# Nanobody substitutions against a PTS EIIB type-1 domain-containing protein

The target is a PTS EIIB type-1 domain-containing protein from Betaproteobacteria.

Target sequence: MSDSFPVLLVAALGGWSNIRSLELVALTRLRVDLNDVSRFDTERLQQAGVLAVMPFANHVYHLVIGPEAPRYMEILS

Starting nanobody, numbered sequentially along the chain: QWQLVESGGGLVQAGGSLRLSCTASGFTFSDYMMGWYRQTAGNEREWVAFISIIRLPLYADSVKGRFTISRDNAKNTVYLQMNSLKPEDTAVYYCAARSRGPVYRDHWGQGTPVTVSS

Backbone model:
């Protein structure tokens, strides 16, 4: 139950096939590069526990996770 | 020339068990997240489970508690133990390998069919 965040995160990003790259940034964020931004769902990300979503150019987003971000990066690697 | 070869599929009655195996070659197995997808006719492949490079498993909700993924890096093999099988688990099961980030590169197996009869 408490470990559902990684599954919910991937679903909200449009599934594993929609994630082109994934990277830990600043120990508290995950940087994602998406193939199809129309499959991206900010509301589902926030419901899953993402604290903030910061859009960048070229289908890139920073997802503010907090202190658990390094642990989630390990699970998703 | 990478390769992923699945085995262990077949026909089983509801409530039964099967163990799928996938053996890899042609790439550094320990650097890849390994997992399983499944596909029924007319549908897109559905993610089932992944196991991280450090052997932390992740499951789709539909199989959590019934399926267990594991890996043996010495044998370049990933396993899917499928218990309490249901007719809706009937599908072709595909092994998948995803490179460590930041940019993902994926490899796919040819698939092994699983049929769960009622």
């Amino acid at each position: 139950m408490s470990d559902s965040f990684p599954v919910l995160l991937v679903a909200a990003l449009g599934g594993w096939s929609n994630i082109r790259s994934l990277e830990l940034v600043a120990l508290t964020r995950l940087r994602v590069d998406l193939n199809d931004v129309s499959r991206f769902d900010t509301e589902r990300l926030q419901q899953a526990g993402v604290l903030a979503v910061m859009p960048f150019a070229n289908h890139v987003y920073h997802l503010v996770i907090g202190p658990e971000a390094p642990r989630y990066m390990e699970i998703l690697s | 020339q990478w390769q992923l070869v699945e085995s262990g599929g077949g026909l089983v009655q509801a409530g039964g068990s099967l163990r799928l195996s996938c053996t890899a070659s042609g790439f550094t197995f320990s650097d890849y997240m390994m997992g399983w997808y499944r596909q029924t006719a007319g549908n897109e492949r559905e993610w089932v489970a992944f196991i991280s490079i450090i052997r932390l498993p992740l499951y789709a909700d539909s199989v959590k508690g019934r399926f267990t993924i594991s890996r043996d890096n010495a044998k370049n093999t990933v396993y899917l133990q499928m218990n309490s099988l249901k007719p809706e688990d009937t599908a072709v099961y595909y092994c998948a390998a995803r490179s460590r980030g930041p940019v993902y590169r994926d490899h796919w197996g040819q698939g092994t069919p699983v049929t769960v009869s009622s």

All structures and binding outcomes here are computed rather than measured.

## Candidate 1: S52W

The S52W variant, altered in CDR2, is predicted to bind far less strongly than the starting design. Binder Ser52 rests against target Ile75, whereas the variant has no reliable placement. A plausible inference is that a bulky indole cannot fit where serine does. The start remains the working design.

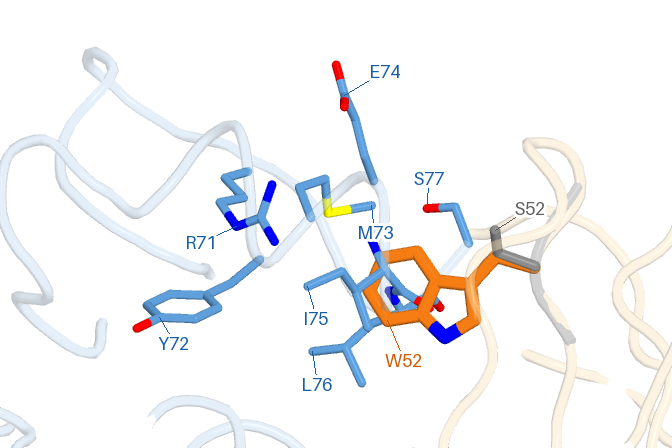
S52W overlaid on the earlier pose, with the old side chain gray, the new one orange and target residues Arg71 to Ser77 blue. Dashes in these pictures mark polar contacts in a single prediction; a bond that most other predictions lack is treated as absent in the text.

## Candidate 2: M33D and V103W

Pairing M33D in CDR1 with V103W in CDR3 is a large predicted loss for binding. Binder Met33 lies against target Trp16, Leu76 and Ser77, while binder Val103 only grazes target Arg20 and Ser21. No dependable complex emerges. Burying a charge beside nonpolar residues could be costly, but the added tryptophan may also contribute.

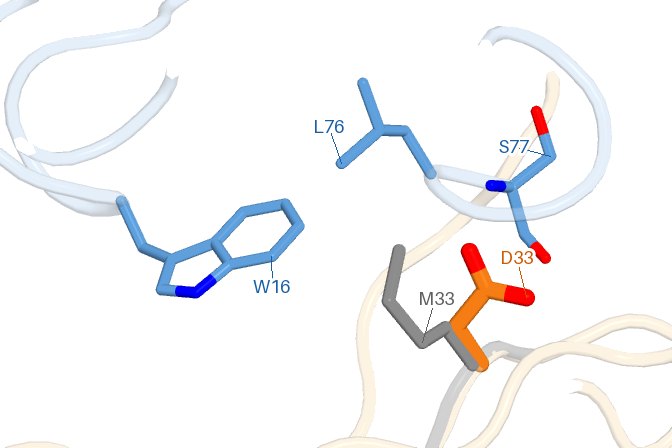
M33D overlaid on the earlier pose, with target Trp16, Leu76 and Ser77.

## Candidate 3: F50A and R98M

With F50A in CDR2 and R98M in CDR3, modelled association is strongly disfavored relative to the working design. Both original residues contact target Trp16, and binder Arg98 also hydrogen-bonds to its backbone. The variant's pose is uncertain, but removing an aromatic ring and a hydrogen-bond donor together probably loosens the hold on this tryptophan.

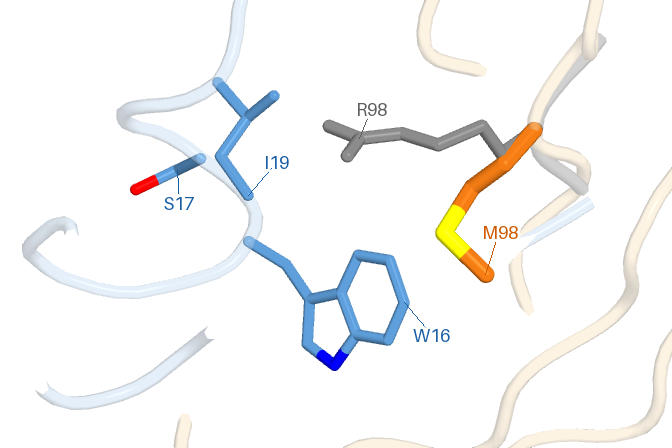
R98M overlaid on the earlier pose, with target Trp16, Ser17 and Ile19.

## Candidate 4: R55G and L56F

In the model, R55G and L56F in CDR2 appear to leave the nanobody better at binding. Binder position 55 makes no lasting target contact before or after. Binder Phe56, however, settles against target Ile75, which leucine only brushed.

Elsewhere, binder Phe50 gains target Leu76, while binder Met33 loses its packing with target Trp16 and Leu76, and binder Arg98 its packing with Trp16. Better nonpolar coverage of Ile75 may explain the gain, though neither substitution is tested alone. Both enter the working design.

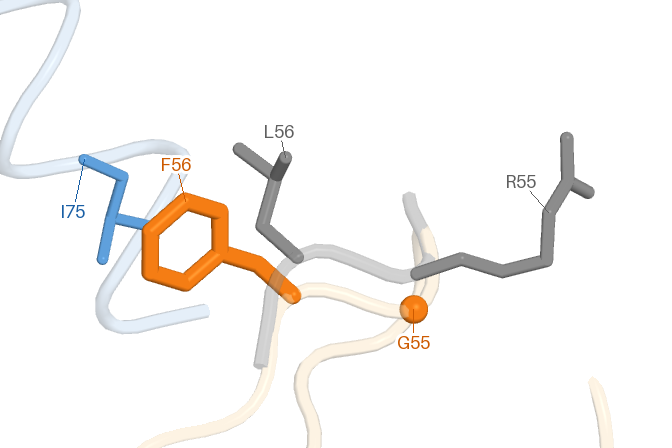
R55G and L56F, with target Ile75.

## Candidate 5: I54S

The I54S variant is predicted to associate more readily than the working design. In CDR2, binder Ile54 presses against target Glu74, whereas serine holds no persistent contact. Losing a contact can therefore be favorable, perhaps because a large hydrophobic group is a poor neighbor for a carboxylate that prefers water. I54S is carried forward.

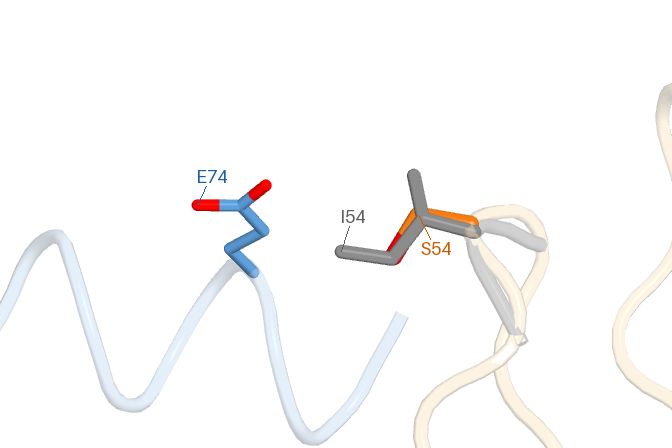
I54S, with target Glu74.

## Candidate 6: F56I and R98L

Carrying F56I and R98L, the nanobody is severely impaired in predicted binding. In the working design, binder Phe56 covers target Ile75 and binder Arg98 hydrogen-bonds to the backbone of target Trp16. The variant cannot be placed with confidence. Leucine's side chain cannot donate that bond, a possible cause that this pair does not isolate.

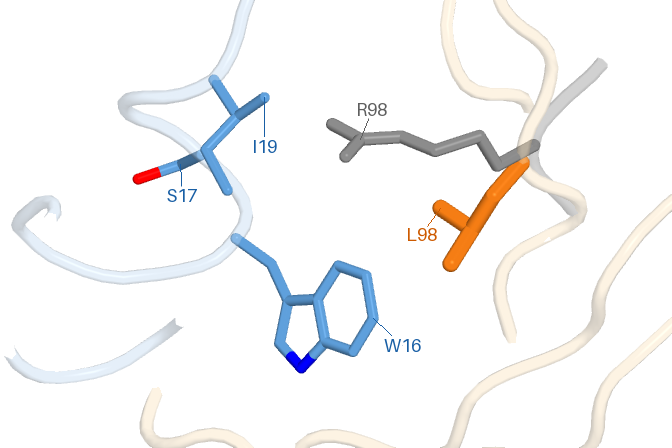
R98L overlaid on the earlier pose, with target Trp16, Ser17 and Ile19.

## Candidate 7: F50L and S52L

The variant with F50L and S52L is expected to bind far less strongly than the working design. Binder Phe50 spans target Trp16 and Leu76, and binder Ser52 lightly touches target Glu74, Ile75 and Ser77. Without a trustworthy new pose, lost aromatic surface and crowding at position 52 both remain possible causes. Crowding would also fit S52W.

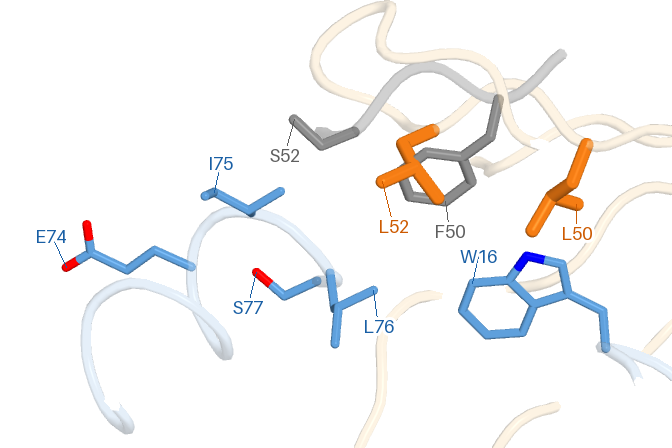
F50L and S52L, with target Trp16 and Glu74 to Ser77.

## Candidate 8: L58Y and Y104D

Combining L58Y in CDR2 with Y104D in CDR3 is a large computed loss for binding. Binder Leu58 nestles against target Pro6, Val7 and Ile75. Binder Tyr104 lies along target Ile19, Ser21 and Leu22, pairing backbones with target Arg20. No convincing arrangement is found for the variant. Tyrosine may fit the first patch poorly, and aspartate offers little surface to cover the second.

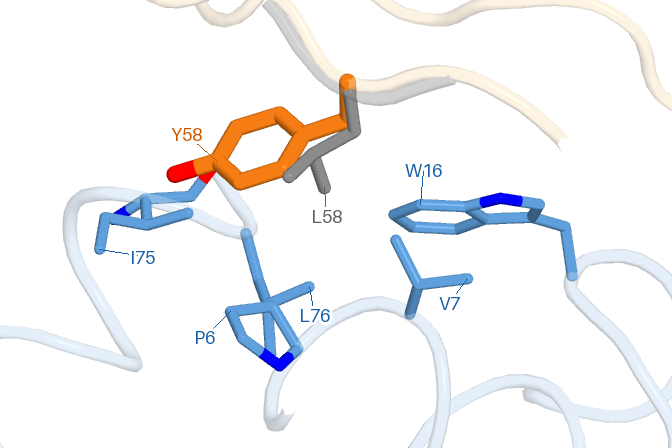
L58Y overlaid on the earlier pose, with target Pro6, Val7, Trp16, Ile75 and Leu76.

## Candidate 9: L58M

For the binder carrying L58M, predicted association is strongly disfavored. Methionine meets target Trp16 in place of leucine's partners Pro6, Val7 and Ile75. Neighbors rearrange too: target Val7 loses binder Trp47 and gains binder Phe56, and binder Phe50 leaves target Leu76. Since both side chains are nonpolar, leucine's branched shape seems to matter.

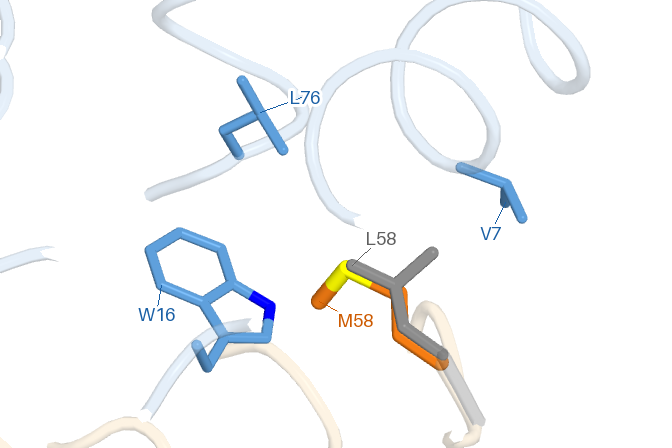
L58M with the old binder overlaid on the new pose, beside target Val7, Trp16 and Leu76.

## Candidate 10: S54P and Y59I

In the model, S54P and Y59I in CDR2 leave the nanobody much worse at binding. Binder Pro54 skims target Glu74 and Ser77, where serine had no stable contact, and binder position 59 grazes target Val7 with either side chain. These small differences do not explain the result.

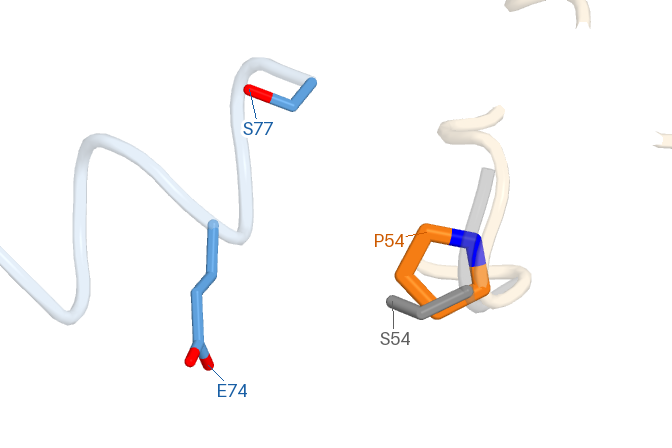
S54P, with target Glu74 and Ser77.

## Candidate 11: S54D and Y104D

The variant with S54D and Y104D is predicted to associate far less readily than the working design. Binder Ser54 has no regular partner to lose, but binder Tyr104 covers target Ile19, Ser21 and Leu22. The new geometry is unresolved. Loss of the ring, shared with candidate 8, is one suspect, and repulsion between binder Asp54 and target Glu74 is another.

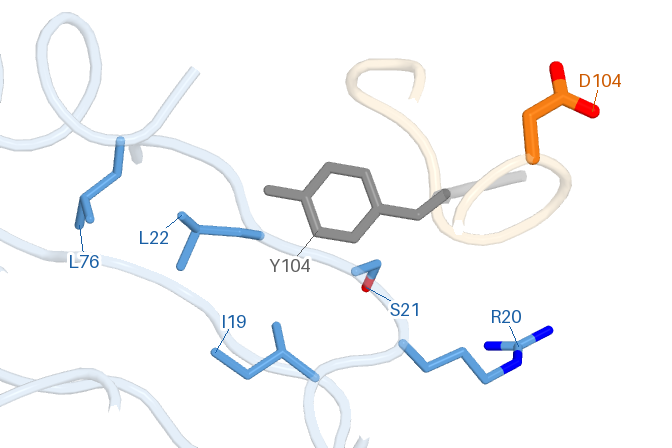
Y104D overlaid on the earlier pose, with target Ile19 to Leu22 and Leu76.

## Candidate 12: S54A and F56I

Carrying S54A and F56I, the nanobody is improved in predicted binding. Binder Ala54 just reaches target Glu74, which serine did not steadily touch, and binder Ile56 keeps phenylalanine's contact with target Ile75. The contacts do not reveal which substitution helps, but position 56 evidently needs no aromatic ring. This also points toward R98L as the likelier problem in candidate 6. S54A and F56I join the working design.

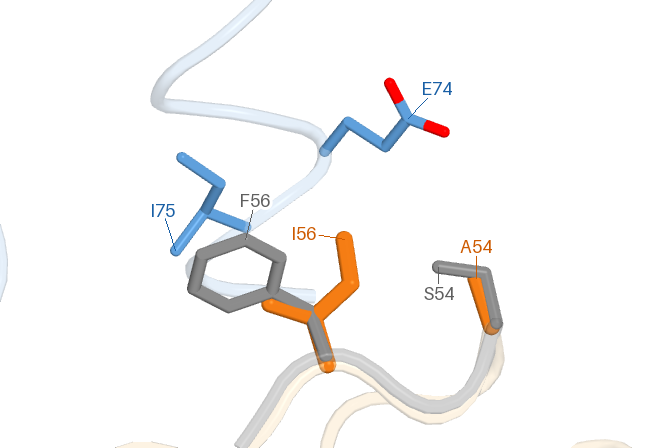
S54A and F56I, with target Glu74 and Ile75.

## Candidate 13: P102R and Y104R

The CDR3 variant with P102R and Y104R is predicted to bind about as strongly as the working design. Binder Arg102 gains a salt bridge with target Glu23, but lacks proline's backbone hydrogen bond to target Leu22 and approaches the like charge of target Arg31. Binder Arg104 contacts target Arg20 and bonds to its backbone, giving up tyrosine's broader coverage. Gains and losses plausibly cancel, and the pair is not adopted.

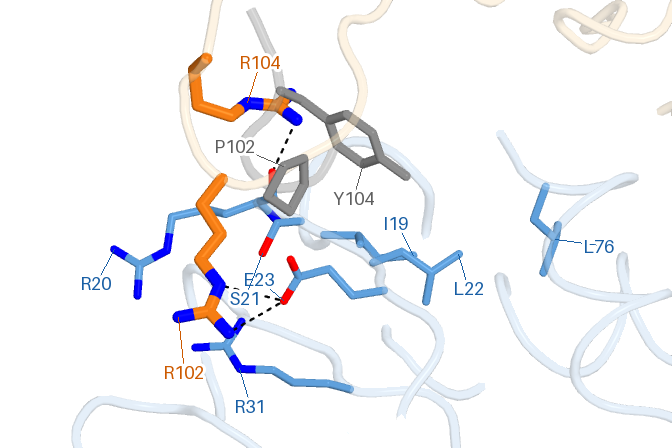
P102R and Y104R, with target Ile19 to Glu23, Arg31 and Leu76.

## Candidate 14: R98I

R98I is a predicted loss for binding. Isoleucine leans on target Trp16 but cannot supply arginine's hydrogen bond to that residue's backbone. The pose shifts: binder Tyr37 gains a hydrogen bond to Trp16, binder Trp47 loses contact with it, and binder Ile53 no longer pairs with target Ser77. Arginine's bond may therefore help position the whole nanobody.

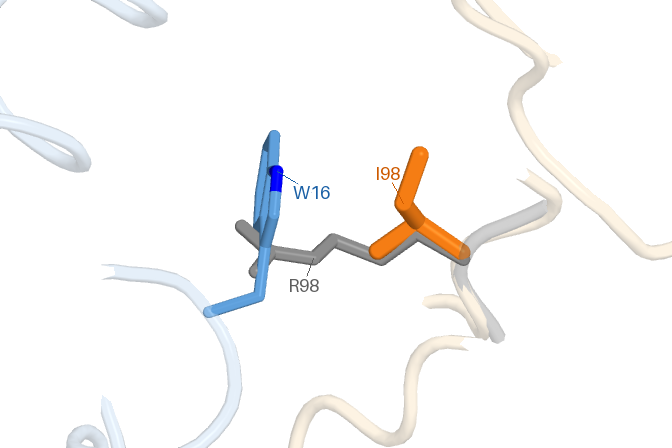
R98I with the old binder overlaid on the new pose, beside target Trp16.

## Candidate 15: I56Y and Y104D

With I56Y and Y104D, computed association is disfavored relative to the working design. Binder Tyr56 retains target Ile75 and adds Glu74. Binder Asp104, however, loses tyrosine's hold on target Ile19 through Leu22, and binder Pro102 releases target Leu22 and Glu23. This CDR3 detachment probably outweighs any benefit in CDR2.

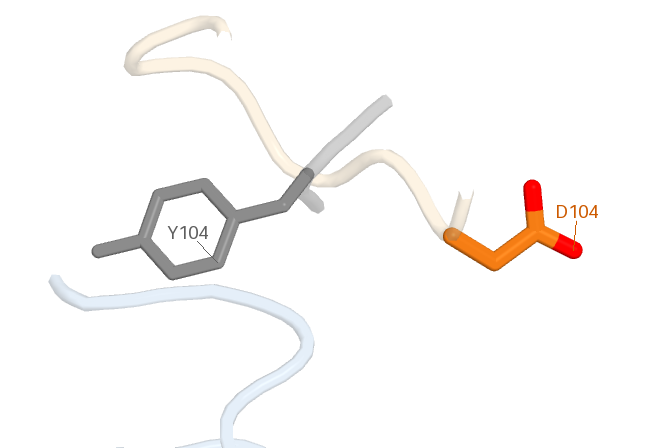
Y104D with the old binder overlaid on the new pose and no target residue close enough to draw.

## Candidate 16: I53S

In the model, I53S in CDR2 appears to leave the nanobody worse at binding. Serine preserves the backbone pairing with target Ser77 and adds a hydrogen bond to its backbone, but loses isoleucine's packing there. Nearby contacts also shift. A bond that competes with water may not repay the lost packing.

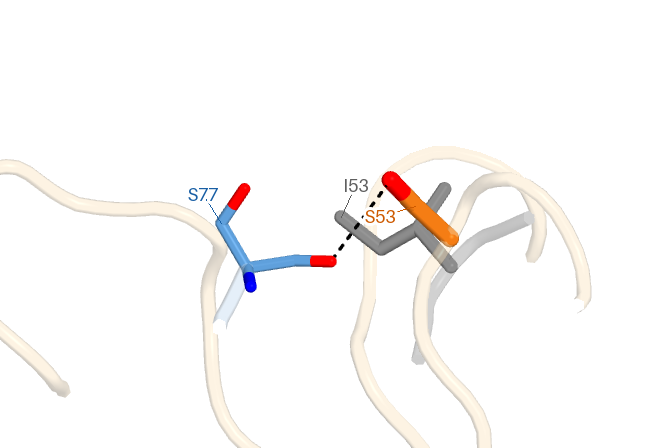
I53S, with target Ser77.

## Candidate 17: A54R and Y59L

The variant with A54R and Y59L is expected to associate far less readily than the working design. Binder Arg54 forms a salt bridge with target Glu74, which alanine only brushed. Binder position 59 still grazes target Val7, and binder Tyr104 loses packing with target Arg20. These contacts hardly explain so large a drop. Candidate 10 also replaces binder Tyr59, so that residue may support the loop, although both candidates alter position 54 too.

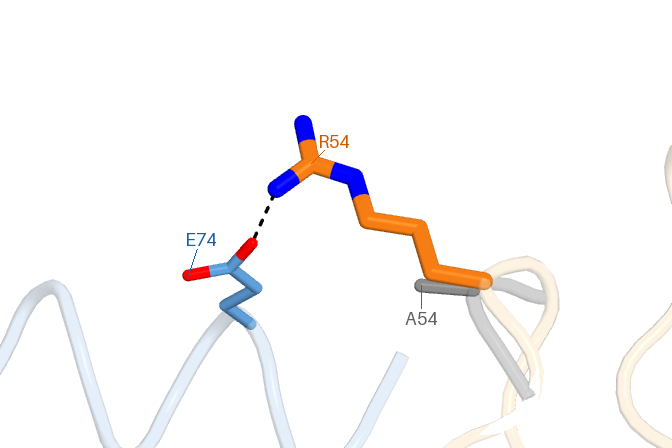
A54R, with target Glu74.

## The final design: I54A, R55G and L56I

Candidate 12 is the best overall, with a confidently modelled interface and far better predicted binding than the start.

Final sequence: QWQLVESGGGLVQAGGSLRLSCTASGFTFSDYMMGWYRQTAGNEREWVAFISIAGIPLYADSVKGRFTISRDNAKNTVYLQMNSLKPEDTAVYYCAARSRGPVYRDHWGQGTPVTVSS

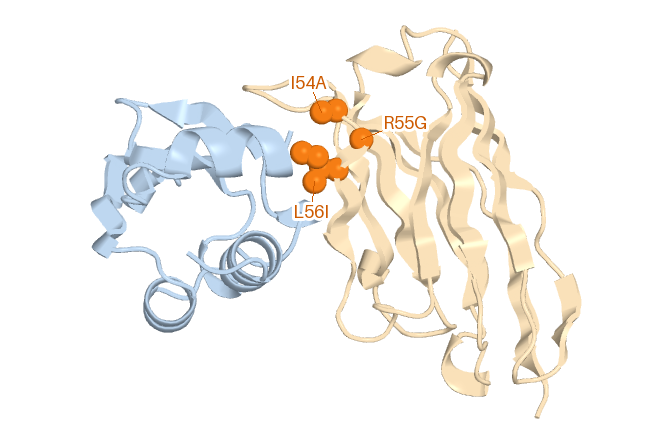
The final complex, with the target pale blue, the binder pale orange and side chains differing from the start as orange spheres.

## What this target wants from a binder

The predictions favor surrounding target Trp16 with the binder's aromatic Trp47 and Phe50, while binder Arg98 donates a hydrogen bond to its backbone. They favor branched nonpolar side chains in CDR2: Leu58 against target Pro6, Val7 and Ile75, Ile56 against target Ile75, and Ile53 against target Ser77, which binder Met33 also contacts.

In CDR3, Pro102 and Tyr104 pair backbones with the target strand at Leu22 and Arg20, and the tyrosine adds broad coverage. Arginines at both positions only break even. Binder framework Glu44 forms a salt bridge with target Arg39, though its contribution is untested.

The predictions also favor small binder residues at 52, 54 and 55, and keeping Tyr59, although much of that evidence comes from paired substitutions. They argue against bulk at 52, methionine at 58, nonpolar replacements at 98 and aspartate at 104, and against trading the packing at 53 for an extra hydrogen bond.